# Substitutions in a nanobody against peptidase inhibitor I36

The target is a peptidase inhibitor of family I36 from Amycolatopsis.

Target sequence: MLAFSFATALPAGAATAPPTASAADGYVYAYTEVGADCHWSNNAPSWGDCTNNVNAVFNNGYMATNDKVNLYWGASYAGAWACIGRGDTWWPLSSGQWIFSWGPGRSGYGQSVQDNIASSKWVSYCGN

Starting nanobody, numbered sequentially rather than by an antibody scheme: QVQLQESGGGLVQAGGSLRLSCAASGRTFSDYTMGWFRQAPGKEREFVAAISRSGDKTKYVDSVKGRFTISRDNSKNTVYLEMNSLKPEDTAVYYCGARNNPRTPVTSPGAYAYWGQGTQVTVSS

Predicted structure:
Amino acid sequence: MLAFSFATALPAGAATAPPTASAADGYVYAYTEVGADCHWSNNAPSWGDCTNNVNAVFNNGYMATNDKVNLYWGASYAGAWACIGRGDTWWPLSSGQWIFSWGPGRSGYGQSVQDNIASSKWVSYCGN
Amino acid sequence: QVQLQESGGGLVQAGGSLRLSCAASGRTFSDYTMGWFRQAPGKEREFVAAISRSGDKTKYVDSVKGRFTISRDNSKNTVYLEMNSLKPEDTAVYYCGARNNPRTPVTSPGAYAYWGQGTQVTVSS
């Protein structure tokens, strides 16, 4: 190898020390493939530049009553939704692994969340 | 893991054109957002362009917009950089990279774990 080649390996340093306390910062993060990324500490009735443009989501919320995040197909919490737990990273969304599995009969139900999320809300229970 | 090899560099006069290729071997090329970076002597590796997994979204550094075009052909496991209207300041070693970190900005070399060996582009005035 000309330099380090990592198949699935974490960065250099390979977790040489045990994990310490969580570095939660109270944000849910949305990552685009090539554009600007977004993050929110509150409910987001519009994902702005990240609307329908995201391939990874990370819930870095604090441990709290409302520490799960519903990810909605439509703006202003419209349509079906998917629910990401505190501490979870969903990547790559293009794998098709994550779908709008909540809200049967609502727009977007059963569709992949990749490039398809328009709003988000912090919740205590995924079912609303 | 993916292995990357750049080609297509060379010496060209200002105003000229070159097309760089980055061939991937191994598996799962279509799983990677791909980027081109360049490094002039004594400088840090800088972002040039990136392309989404499907090829439908691209990003360029401002200094190359309108002159460079990134593209990919997933059936050939290849990403390209078509460079037109070349300037002496485009002189650098050009590297392709495969992105493995969605949390680090796509414009940062730290977002990429797999790199080619580079191909030299020299633009004479």
């Amino acid at each position: 190898m000309l330099a380090f080649s990592f198949a699935t390996a974490l960065p250099a340093g390979a977790a040489t020390a045990p994990p310490t306390a969580s570095a939660a910062d109270g944000y849910v993060y949305a990552y685009t493939e090539v554009g600007a990324d977004c993050h929110w500490s509150n409910n987001a009735p519009s994902w702005g530049d990240c609307t329908n443009n995201v391939n990874a989501v990370f819930n870095n919320g604090y441990m709290a009553t409302n520490d799960k995040v519903n990810l909605y197909w439509g703006a202003s919490y419209a349509g079906a939704w998917a629910c990401i737990g505190r501490g979870d990273t969903w990547w790559p969304l293009s794998s098709g692994q994550w779908i709008f599995s909540w809200g049967p009969g609502r727009s977007g139900y059963g569709q992949s969340v990749q490039d398809n999320i328009a709003s988000s809300k912090w919740v205590s229970y995924c079912g609303n | 893991q993916v292995q990357l090899q750049e080609s297509g560099g060379g010496l060209v006069q200002a105003g000229g054109s070159l097309r760089l290729s980055c061939a991937a071997s191994g598996r799962t090329f279509s799983d990677y957002t791909m980027g081109w970076f360049r490094q002039a002597p004594g400088k840090e590796r800088e972002f040039v362009a990136a392309i989404s997994r499907s090829g439908d979204k691209t990003k360029y550094v401002d200094s190359v917009k309108g002159r460079f075009t990134i593209s990919r052909d997933n059936s050939k496991n290849t990403v390209y950089l078509e460079m037109n209207s070349l300037k002496p300041e485009d002189t650098a070693v050009y590297y392709c990279g495969a992105r493995n970190n969605p949390r680090t900005p796509v414009t940062s070399p730290g977002a990429y774990a797999y790199w080619g060996q580079g191909t030299q582009v020299t633009v004479s005035s």

Every structure here is predicted, and each verdict on binding is computed from the modelled interface, not measured.

## 1. p.Lys57Leu

What happens when leucine replaces Lys57 in the nanobody's CDR2?

Result: The variant ranks far worse than the starting sequence, which remains the working design. Lys57 forms a salt bridge with target Asp115, something uncharged leucine cannot do. Losing that pairing is a plausible cause, although the variant has no reliable pose to inspect.

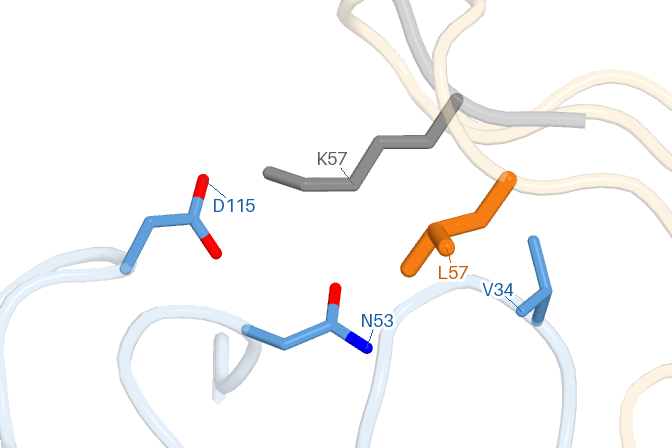
The p.Lys57Leu site, with the old side chain in gray, the new one in orange, and target Val34, Asn53 and Asp115 in blue. Here and below, any dashes link polar atoms that lie close in one sampled model; a bond that most other predictions lack is treated as absent in the text.

## 2. p.Thr33His

How does histidine compare with threonine at position 33 of CDR1?

Result: It brings a large predicted loss and is dropped. Binder Thr33 hydrogen-bonds to target Glu33, whereas the histidine variant cannot be placed with confidence. Histidine can also donate a hydrogen bond, so its greater size and different geometry may be the difficulty.

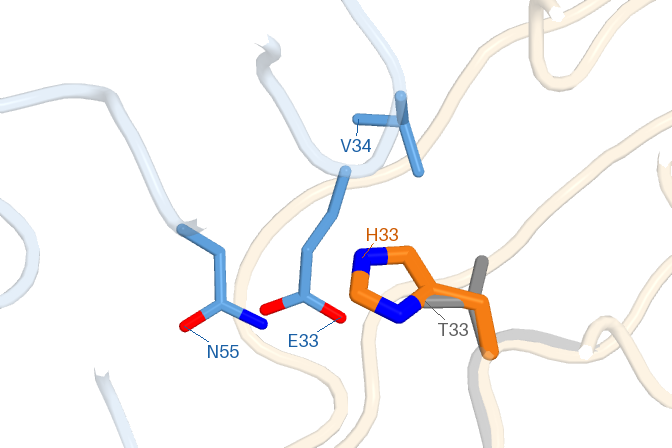
The p.Thr33His variant laid onto the earlier pose, beside target Glu33, Val34 and Asn55.

## 3. p.Pro102Thr

What follows from exchanging Pro102 in CDR3 for threonine?

Result: The substitution is predicted to diminish binding sharply, so proline stays. Its ring rests against target Ala56 and Trp91, and with threonine no dependable pose emerges. Threonine adds a hydroxyl and frees the backbone, either of which could disturb this nonpolar fit.

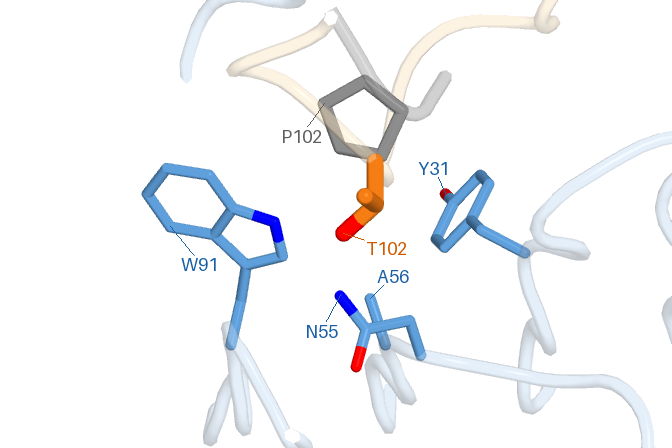
The p.Pro102Thr site with target Tyr31, Asn55, Ala56 and Trp91.

## 4. p.Arg53Ser and p.Pro105Thr

How does the nanobody fare with serine at 53 in CDR2 and threonine at 105 in CDR3?

Result: It ranks better, and both substitutions enter the working design. Arg53 lies against target Glu33, bonds to it through the backbone and hydrogen-bonds to target Ser94. Ser53 keeps the backbone bond and trades the other contacts for a side-chain hydrogen bond to Glu33. Position 105 makes no lasting target contact before or after.

The pose also shifts. Binder Asp31 gains a backbone hydrogen bond to target Ser94 and contact with Ser95, while binder Asp56 approaches the like-charged target Asp115. A small hydroxyl may suit Glu33 better than a long arginine does, but neither substitution is tested alone, so neither can take the credit.

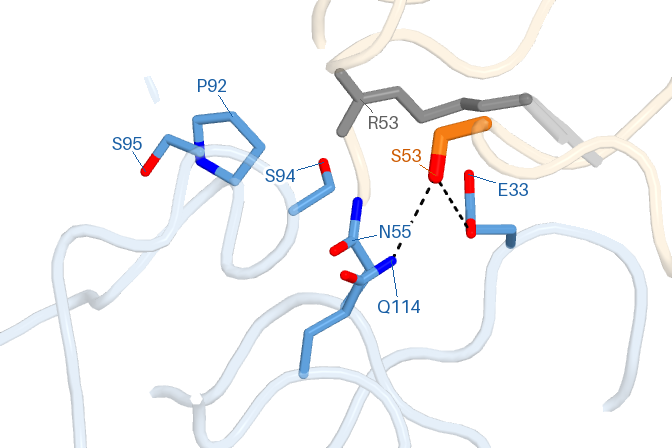
The p.Arg53Ser site with target residues including Glu33, Ser94, Ser95 and Gln114.

## 5. p.Pro102Asn

What does asparagine do in place of Pro102 in CDR3?

Result: The predicted loss is large, and the working design is unchanged. Pro102 now nestles against target Tyr31 as well as Ala56 and Trp91. A polar amide is probably a poor partner for this largely aromatic patch, though the variant's pose is too uncertain to show it.

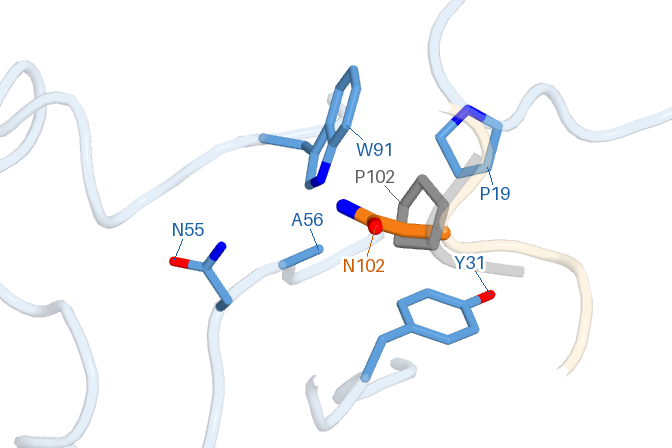
The p.Pro102Asn variant laid onto the earlier pose, near target Tyr31, Ala56 and Trp91.

## 6. p.Arg99Phe and p.Val106Leu

What is the effect of phenylalanine at 99 together with leucine at 106, both in CDR3?

Result: The pair ranks far worse and is discarded. Arg99 hydrogen-bonds to the backbone of target Glu33, and Val106 sits against target Val34. Phenylalanine's side chain cannot supply that bond, and leucine may crowd Val34. With two substitutions and no trustworthy pose, the causes cannot be separated.

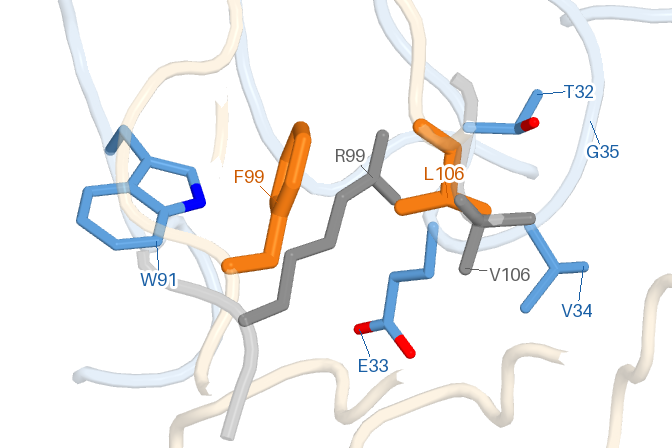
The p.Arg99Phe and p.Val106Leu sites with target Thr32, Glu33, Val34, Gly35 and Trp91.

## 7. p.Ser30Tyr and p.Ala50Trp

How do tyrosine at 30 in CDR1 and tryptophan at 50 in CDR2 change the ranking?

Result: Together they are predicted to diminish binding greatly, and neither is kept. Ser30 only grazes target Ser94, as Ala50 does target Val34. The variant finds no convincing placement, perhaps because one or both sites lack room for an aromatic ring.

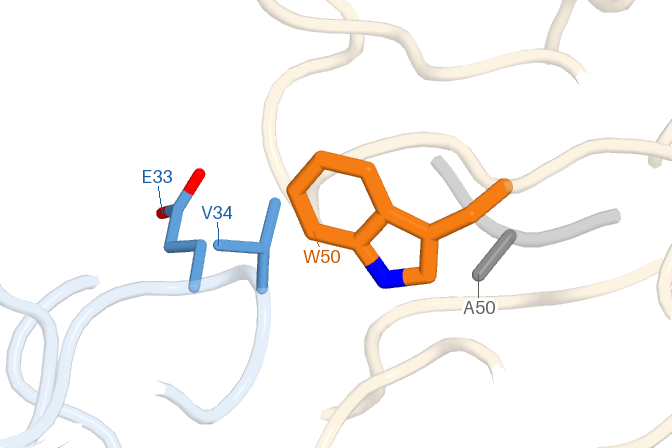
The p.Ala50Trp site with target Glu33 and Val34.

## 8. p.Thr33Asn and p.Tyr114Phe

What comes of combining asparagine at 33 in CDR1 with phenylalanine at 114 in CDR3?

Result: A large predicted loss leaves the working design as it is. Binder Tyr114 has no consistent target contact, while Thr33 hydrogen-bonds to target Glu33. Position 33 is therefore the likelier culprit, but the substitutions are not separated and the new pose is unreliable.

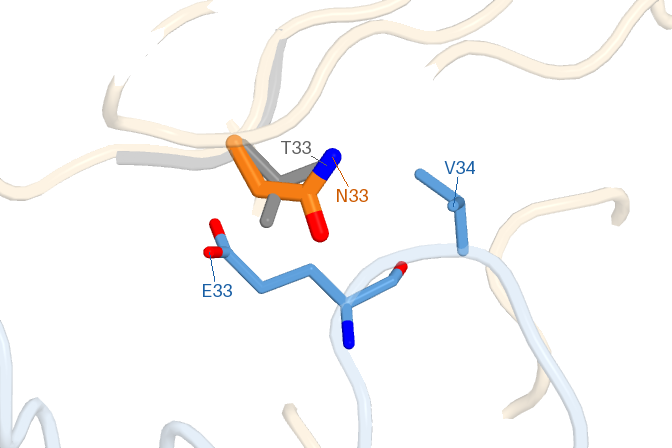
The p.Thr33Asn site, with the variant laid onto the earlier pose beside target Glu33 and Val34.

## 9. p.Ser54Arg

What happens when arginine replaces Ser54 in CDR2?

Result: The substitution is predicted to boost binding and joins the working design. Ser54 has no stable contact with the target. In a shifted pose, Arg54 hydrogen-bonds to target Gln114 and forms a salt bridge with Asp115. Its length and positive charge appear to engage an acidic site beyond serine's reach.

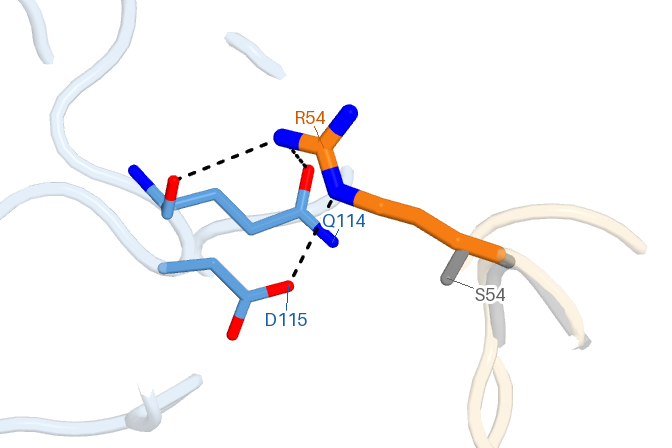
The p.Ser54Arg site with target Gln114 and Asp115.

## 10. p.Thr104Ile

How does isoleucine compare with threonine at position 104 of CDR3?

Result: The variant ranks about the same, and Thr104 is retained. Neither side chain engages the target persistently, so the extra nonpolar surface presumably has little to act on.

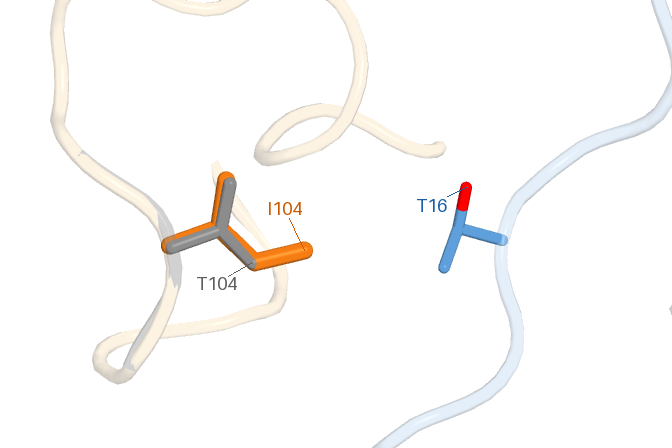
The p.Thr104Ile site, with the old binder laid onto the new pose and target Thr16 drawn.

## 11. p.Pro102Leu

What follows from putting leucine at position 102 of CDR3?

Result: It ranks far worse and is not carried forward. Proline's fit against target Tyr31, Ala56 and Trp91 gives way to an uncertain pose. Since leucine is also nonpolar, hydrophobicity alone seems insufficient here.

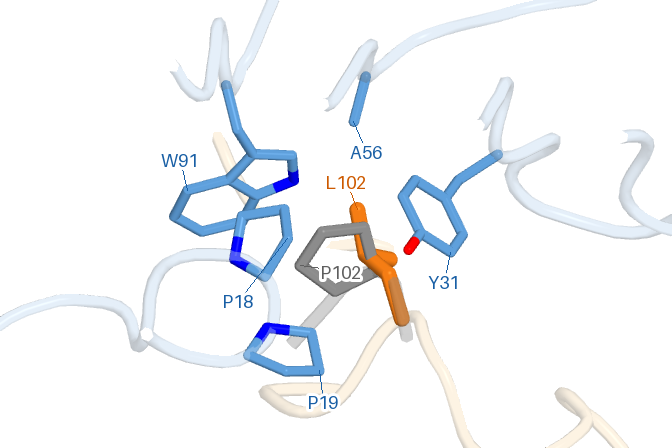
The p.Pro102Leu site with target Pro18, Pro19, Tyr31, Ala56 and Trp91.

## 12. p.Thr33Ile

What does isoleucine do in place of Thr33 in CDR1?

Result: The predicted loss is large, so threonine stays. Ile33 touches target Glu33 but offers no hydrogen bond. Binder Asp31 also loses its contacts with target Ser94 and Ser95, and binder Ser53 loses the hydrogen bond it makes to target Gln114 in the working design. Isoleucine shares threonine's branching, which suggests that the hydroxyl, the smaller size or both help seat these loops.

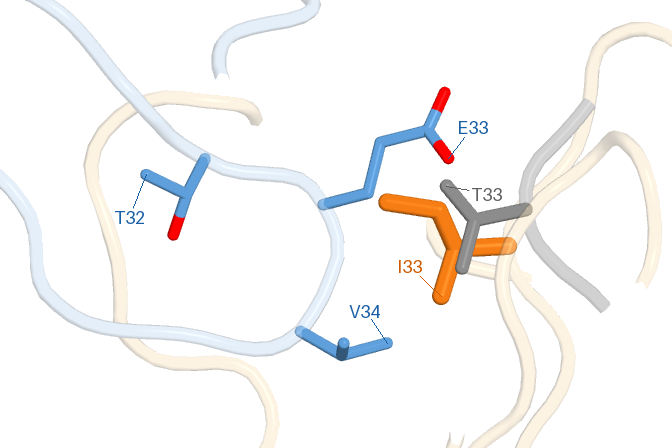
The p.Thr33Ile site with target Thr32, Glu33 and Val34.

## 13. p.Pro102Ile

How does the nanobody fare with isoleucine at position 102 of CDR3?

Result: This variant ranks far worse and is set aside. Ile102 meets the same target Tyr31, Ala56 and Trp91 as proline, but the pose moves and binder Ser53 loses its hydrogen bond to target Gln114. These contacts only partly explain so large a drop. As polar and nonpolar replacements all lose, proline's compact ring or backbone restraint probably matters.

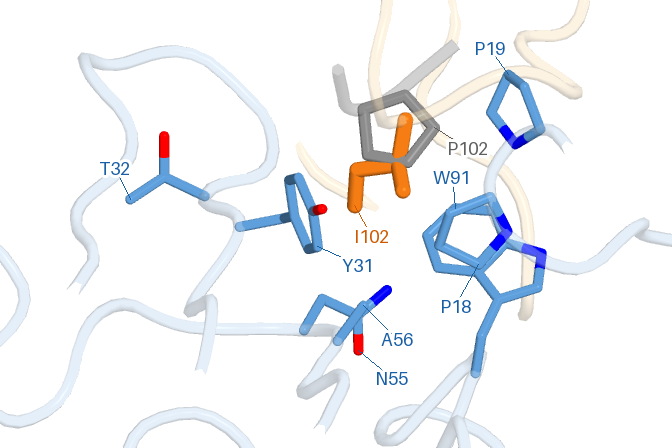
The p.Pro102Ile site with target residues including Tyr31, Ala56 and Trp91.

## 14. p.Lys59Pro

What is the effect of exchanging Lys59 in CDR2 for proline?

Result: Proline is predicted to diminish binding markedly, and lysine is kept. Both residues lean on target Val34, but the pose changes. Binder Lys57 gives up its salt bridge with target Asp115, instead touching Val34 and hydrogen-bonding to Asn53 on the target. Proline may distort the local backbone, and the new contacts apparently do not compensate.

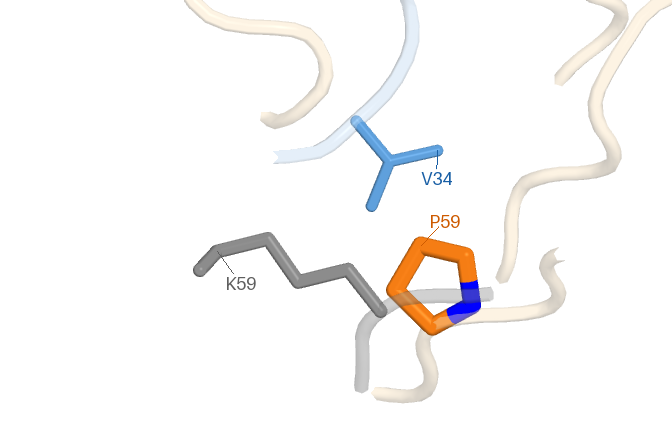
The p.Lys59Pro site with target Val34.

## 15. p.Asp31Ile

What happens when isoleucine replaces Asp31 in CDR1?

Result: There is a predicted gain, and this variant becomes the working design. Asp31 lies against target Pro92 and Ser95 and makes a backbone hydrogen bond to Ser94. Ile31 preserves all of this and also presses against Ser94. The backbone bond needs no acidic side chain, and a branched nonpolar one probably covers this surface better.

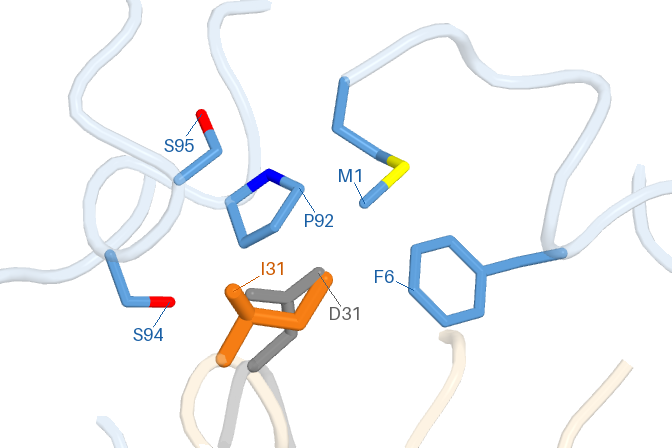
The p.Asp31Ile site with target residues including Pro92, Ser94 and Ser95.

## 16. p.Thr33Val and p.Ser52Gly

What comes of combining valine at 33 in CDR1 with glycine at 52 in CDR2?

Result: The pair produces a large predicted loss and is not adopted. Val33 keeps contact with target Glu33 but loses threonine's hydrogen bond. Ser52 rests against Glu33, whereas Gly52 only brushes it and target Val34.

As the pose shifts, binder Asp56 nears the like-charged Glu33, binder Arg54 loses its bond to the backbone of target Gln114, and binder Lys57 leaves target Asn53. Valine is close to threonine in shape, which points to the missing hydroxyl, although glycine may contribute too.

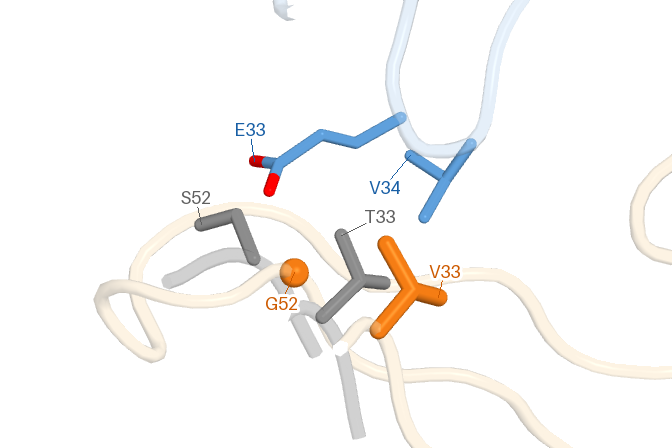
The p.Thr33Val and p.Ser52Gly sites with target Glu33 and Val34.

## What the predictions favor

The best design carries p.Asp31Ile, p.Arg53Ser, p.Ser54Arg and p.Pro105Thr. It ranks far better than the start, and its interface is predicted with confidence.

Final sequence: QVQLQESGGGLVQAGGSLRLSCAASGRTFSIYTMGWFRQAPGKEREFVAAISSRGDKTKYVDSVKGRFTISRDNSKNTVYLEMNSLKPEDTAVYYCGARNNPRTTVTSPGAYAYWGQGTQVTVSS

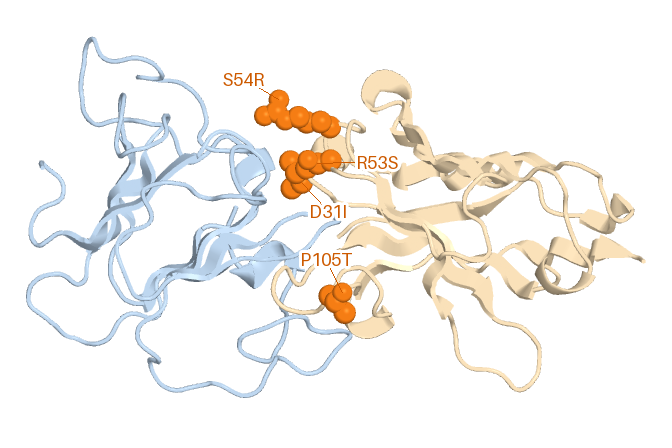
The whole final complex, with the target in pale blue, the binder in pale orange and the side chains that differ from the start as orange spheres.

The predictions favor small hydroxyl side chains around target Glu33. Binder Thr33 and Ser53 hydrogen-bond to it, Ser52 lies against it, and Arg99 holds its backbone. Near target Gln114 and Asp115, they favor a long, positive side chain, supplied by binder Arg54. Lysine is also preferred to leucine at binder position 57, although its final contact is with target Asn53.

Close packing supplies the rest. Binder Pro102 fits target Tyr31, Ala56 and Trp91, and binder Ile31 covers target Pro92, Ser94 and Ser95. Binder Lys59 and Val106 meet target Val34, while binder Arg103, which is never varied, lies along target Tyr31 and Phe58.

The predictions argue against replacing binder Thr33 or Pro102, even with residues of similar size, and against proline at 59. They also disfavor phenylalanine at 99 with leucine at 106, and bulky aromatics at 30 and 50, though those substitutions are tested only in pairs.